The target is a gamma carbonic anhydrase family protein from Brevibacillus.

Target sequence: MKYILADKKPTVSPTAYIAPGANIIGDVAIDEYASVWFNAVLRGDTQGIRIGRGSNVQDGTVIHVDSRYPTVIGSDVTIGHSAIVHGCTIADRVIVGMGSIIMDGAVIGEHTIIGSGTVIPAGKTYPPGVLILGSPGKVIRDLTPEEIEKIVISAQIYKDRGIQYRSDLQQIEA

Starting nanobody, numbered sequentially along the chain: QVQLVESGGGLVQAEGSLRLSCLVSGDISRIYNMGWYRQAPGKQREFVARIFSYGLTDYADSVRGRFTISKDNSKKTLYLQMGSLQPEDTAVYYCRLRTEEEYWGQGTQVTVSS

All structures and binding outcomes described here are computational predictions, not measurements.

The first mutant carries F52M in the nanobody's CDR2, where the phenylalanine rests against E149 and V152 on a target helix. By the model, it is far less likely to bind than its parent, the starting design. No reliable complex emerges. Methionine is also hydrophobic, but its flexible chain may be a poor substitute for a flat, rigid ring.

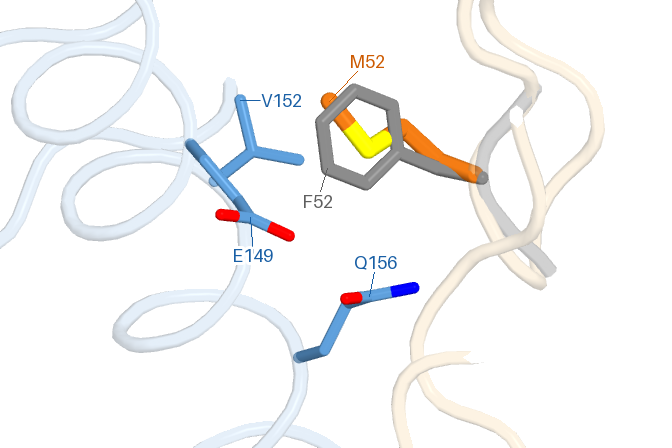
F52M overlaid on the parent's pose near target E149, V152 and Q156, with the old side chain gray, the new one orange and target residues blue. The close-ups each come from a single predicted structure, whose polar contacts are dashed; the description keeps to bonds found in a majority of the models.

Y32A alters a CDR1 tyrosine that lies against target I153, Q156 and I157 and hydrogen-bonds to Q156 through its backbone. Predicted binding becomes much less likely, and the mutant cannot be placed with confidence. Alanine retains the backbone, so the missing side chain is the probable cause.

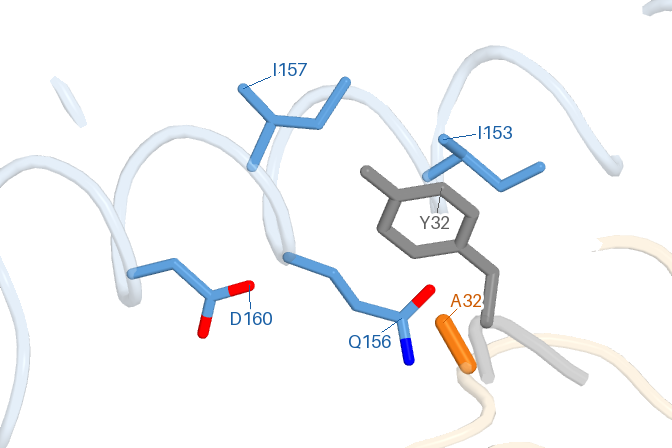
Y32A overlaid on the parent's pose, with target I153, Q156, I157 and D160.

F52V puts a short, branched side chain in place of the ring touching target E149 and V152. The model rates this mutant far less likely to bind and finds no dependable pose. Valine presumably lacks the reach to cover the same surface.

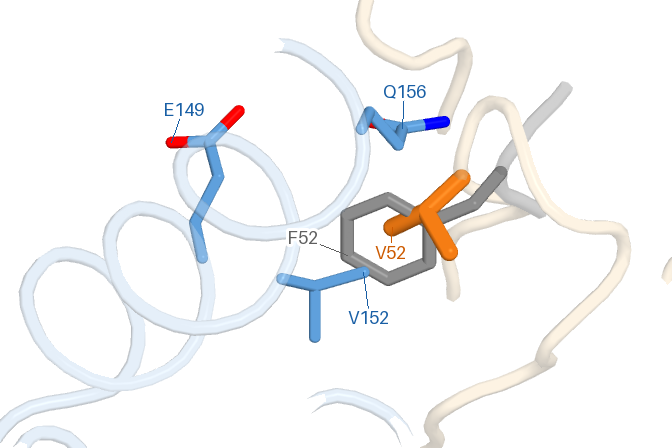
F52V superimposed on the parent's pose beside target E149, V152 and Q156.

With F52N, the same ring over target E149 and V152 becomes a small amide. The computed likelihood of binding drops sharply, leaving the pose uncertain. Asparagine could in principle hydrogen-bond to a glutamate, but that apparently cannot replace the nonpolar contact.

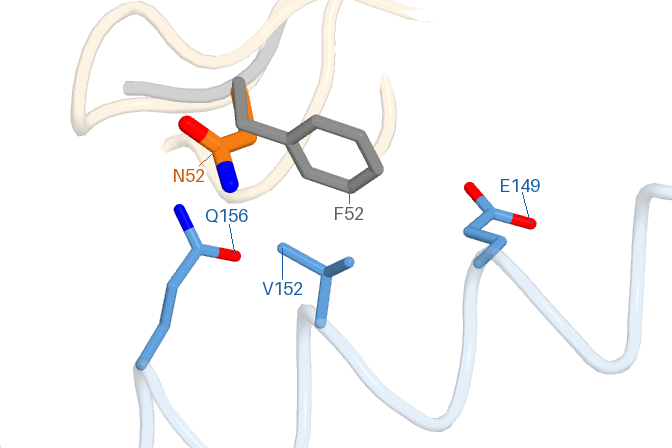
F52N set on the parent's pose, with target E149, V152 and Q156.

Y32D introduces an acid where the tyrosine meets target I153, Q156 and I157. This mutant is much less likely to bind, by the model, and has no trustworthy pose. Burying a carboxylate against isoleucines is costly, and the target's nearby D160 may repel it.

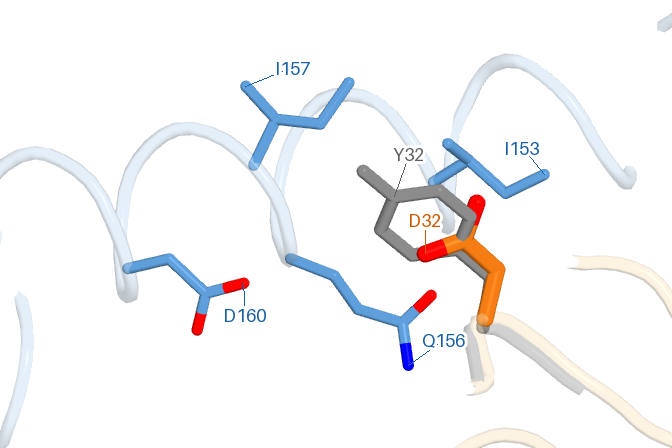
Y32D overlaid on the parent's pose near target I153, Q156, I157 and D160.

D58R reverses the charge of a CDR2 residue that only grazes target I148. The model finds binding far less likely and settles on no clear arrangement. So slight an original contact does not explain the loss, though repulsion from the target's R93 is one possibility.

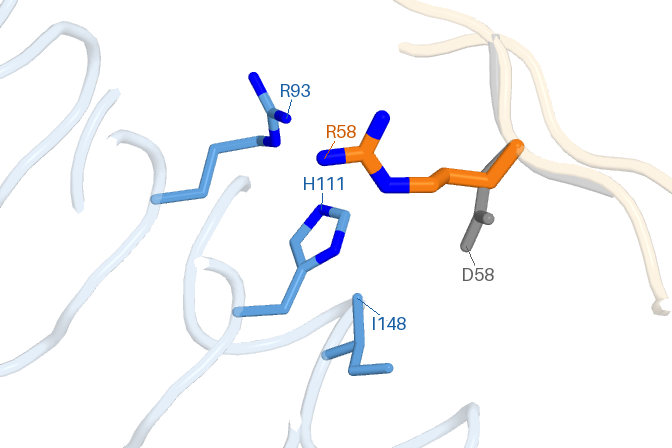
D58R superimposed on the parent's pose, with target R93, H111 and I148.

N33S shortens a CDR1 residue that hydrogen-bonds to target E149. The mutant is more likely to bind, by the model, and becomes the parent. Serine keeps the bond to E149, and the nanobody's framework Y37 gains one to target E146. The smaller side chain may let the surfaces settle together more comfortably.

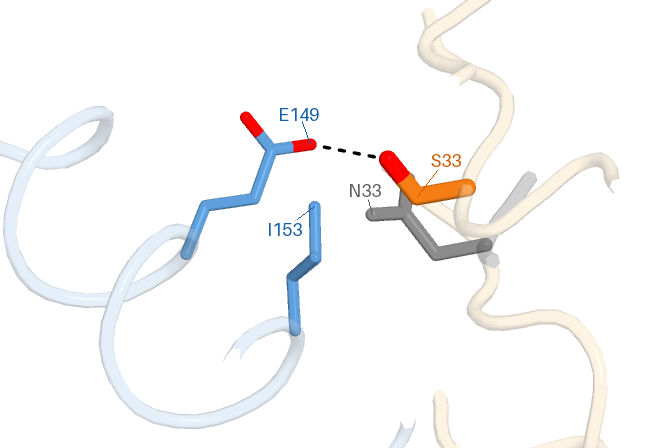
N33S beside target E149 and I153.

F52W enlarges the ring that sits on target E149 and V152. Binding is predicted to be far less likely than for the N33S parent, and no convincing complex forms. Aromatic character alone is evidently insufficient, perhaps because the fused rings of tryptophan are too bulky here.

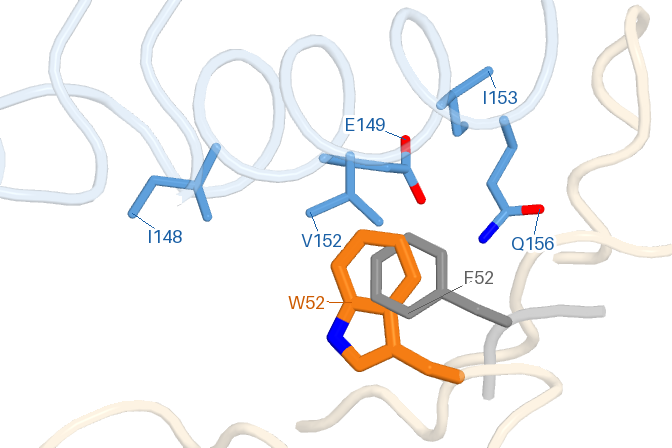
F52W among target I148, E149, V152, I153 and Q156.

R98Y replaces a CDR3 arginine that, in this parent, leans on target I153. The model judges the mutant less likely to bind. Tyrosine still touches I153, so the difference may lie in the loss of positive charge near the target's E149, with which the arginine forms a salt bridge in the starting design.

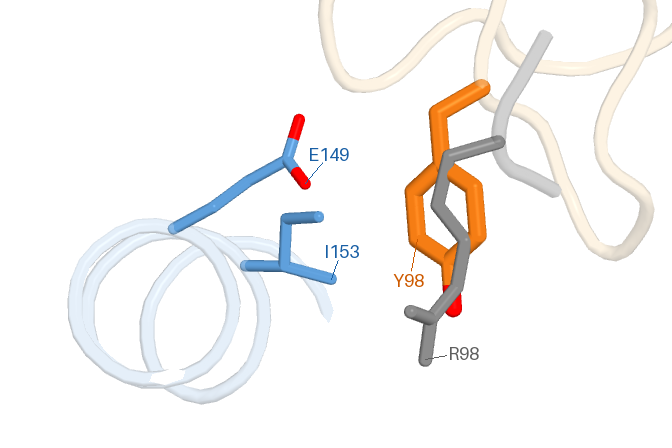
R98Y with target E149 and I153.

Y32L offers an aliphatic side chain in place of the ring spanning target I153, Q156 and I157. The result is a mutant less likely to bind, by the model. Leucine holds on to I153 but loses Q156 and I157, which suggests that it has suitable chemistry but too little breadth.

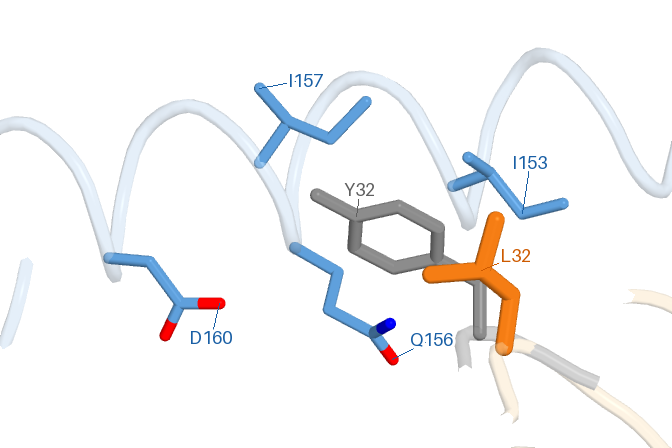
Y32L facing target I153, Q156, I157 and D160.

F52Y adds a hydroxyl to the ring lying on target E149 and V152. Binding becomes more likely in the model, and this mutation joins N33S in the parent. Tyrosine touches the same residues, probably because it preserves the shape of phenylalanine. No hydrogen bond from the hydroxyl to the target appears, so the contacts leave the gain unexplained.

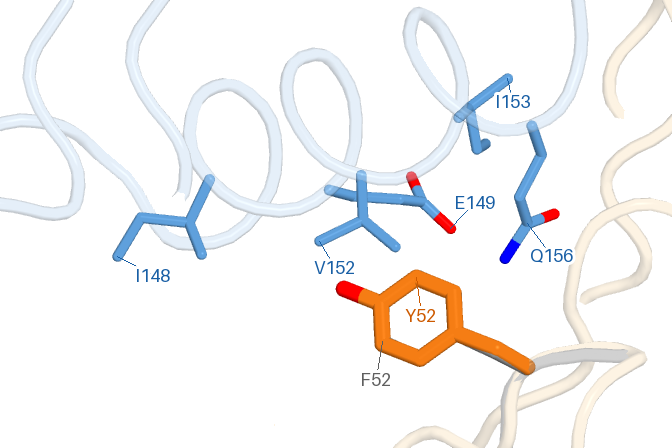
F52Y among target I148, E149, V152, I153 and Q156.

Y32A is now made in the updated parent, where the tyrosine covers target I153 and I157. Once again the model makes binding far less likely and yields no reliable pose. The gains at nanobody positions 33 and 52 apparently cannot make up for uncovering these isoleucines.

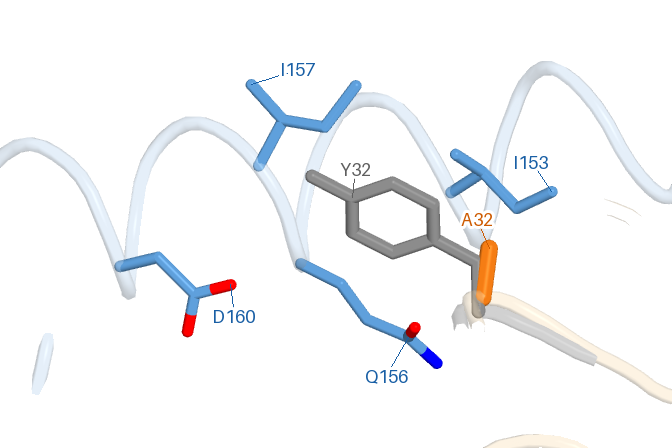
Y32A overlaid on the parent's pose, with target I153, Q156, I157 and D160.

Y52H exchanges the tyrosine on target E149 and V152 for a smaller, more polar ring. This mutant is predicted to be much less likely to bind. Histidine still meets both residues, but the salt bridge from nanobody R98 to target E149 disappears. The size of this ring may therefore influence how neighboring groups gather around the glutamate.

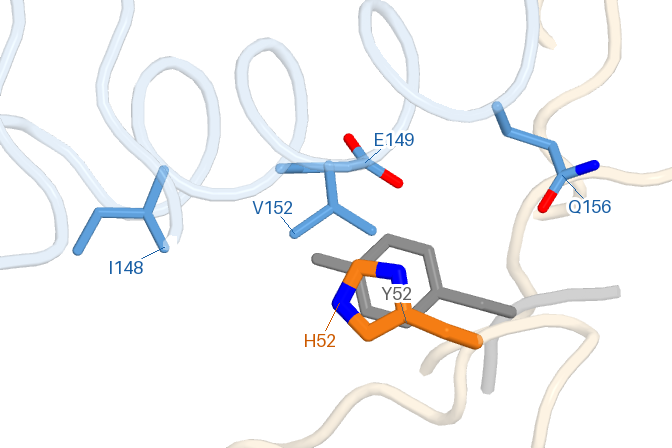
Y52H near target I148, E149, V152 and Q156.

Y54D changes a CDR2 tyrosine that rests on target Q156 and hydrogen-bonds to D160. By the model the mutant is more likely to bind, and it takes over as parent, with N33S and F52Y retained. The aspartate gives up those contacts and lies close to the target's D76, a charge of the same sign. These interactions do not account for the improvement, although they suggest that the tyrosine is dispensable.

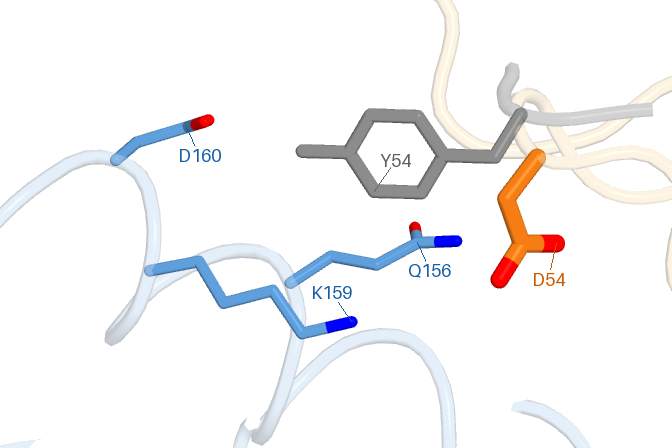
Y54D with target Q156, K159 and D160.

Y32E places a longer acid where the tyrosine lies across target I153, Q156 and I157. The modelled chance of binding falls steeply, with no credible pose. Glutamate reaches farther than aspartate but probably meets the same difficulty, bringing a charge onto a largely nonpolar patch.

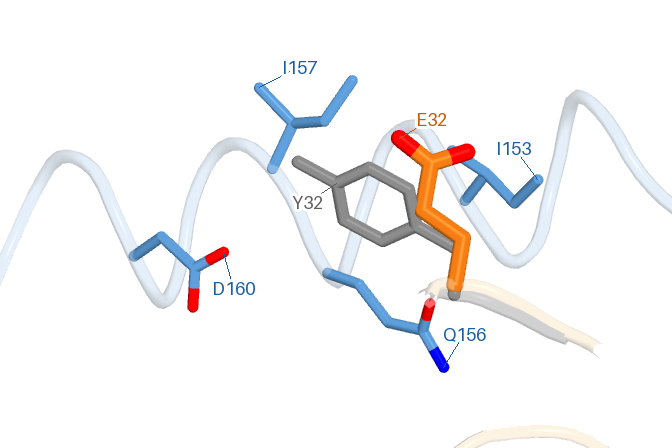
Y32E set on the parent's pose beside target I153, Q156, I157 and D160.

Y52R substitutes a long, positive side chain for the ring on target E149 and V152. The model considers it far less likely to bind and cannot position it reliably. Although arginine could pair with E149, nanobody R96 and R98 already do so. Another cation may crowd them while sacrificing the ring's fit.

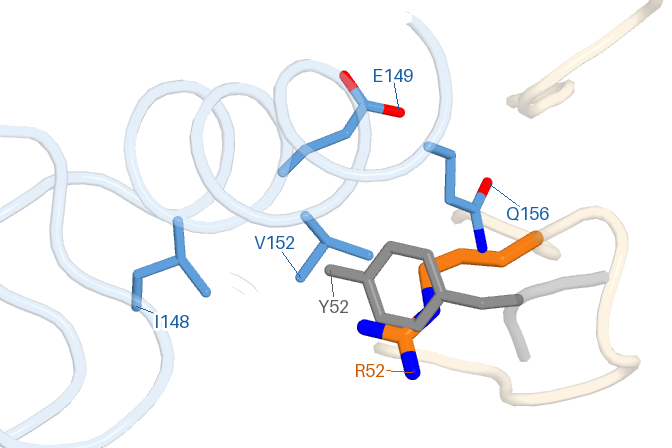
Y52R near target I148, E149, V152 and Q156.

R30H alters the CDR1 arginine that forms a salt bridge with target D160. Binding is less likely, by the model, and the parent is kept. Histidine only brushes D160, and nanobody L56 loses its contact with target V152. Shorter and mostly neutral, histidine presumably cannot sustain the ion pair.

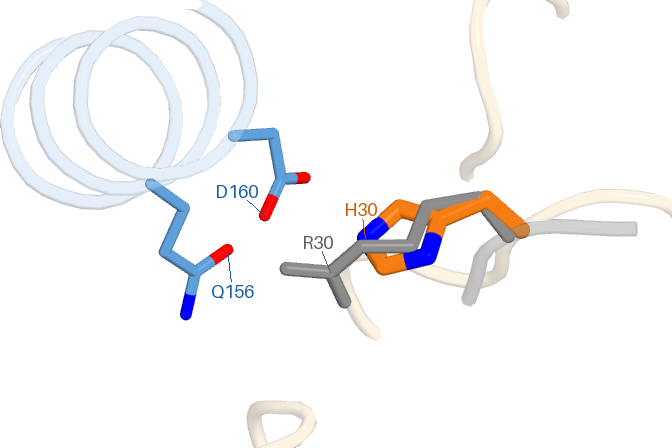
R30H beside target Q156 and D160.

The best design carries N33S, F52Y and Y54D. By the model it is far more likely to bind than the starting nanobody, and its interface is predicted with confidence.

Final sequence: QVQLVESGGGLVQAEGSLRLSCLVSGDISRIYSMGWYRQAPGKQREFVARIYSDGLTDYADSVRGRFTISKDNSKKTLYLQMGSLQPEDTAVYYCRLRTEEEYWGQGTQVTVSS

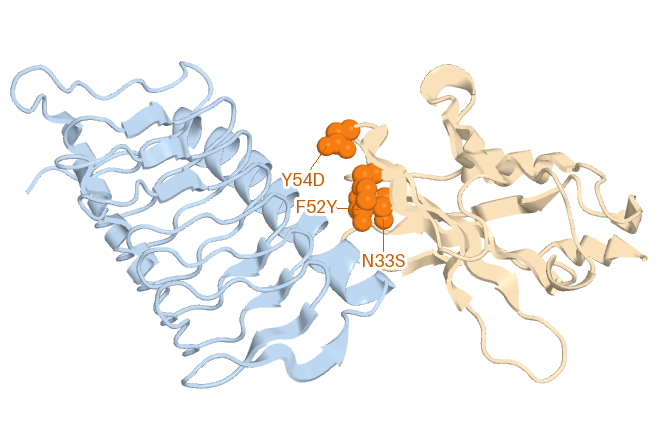
The final complex, with the target pale blue, the nanobody pale orange and the side chains that differ from the start as orange spheres.

The predictions favor a binder that follows the target's helical surface from P145 to D160, covering nonpolar patches with rings and meeting acids with cations or hydrogen-bond donors. Nanobody position 52 needs a single six-membered ring over target E149 and V152, with tyrosine preferred to phenylalanine. Position 32 needs breadth across target I153, Q156 and I157, and tyrosine serves best among the residues tried.

Around target E149, the model favors serine over asparagine at nanobody position 33 and arginine over tyrosine at 98, while arginine at 30 supplies a partner for target D160. Other nanobody residues contribute contacts but are untested by mutation: R96 pairs with target E149, R50 touches E149 and bonds to the backbone of P145, F47 rests on P145, Y37 bonds to E146, and L56 meets V152. Aspartate is preferred to tyrosine at nanobody position 54, for unclear reasons.

In the binder, the predictions argue against small, flexible, charged or oversized replacements at 52, against alanine, acids and, less strongly, leucine at 32, against arginine at 58, and against giving up the positive charges at 30 and 98.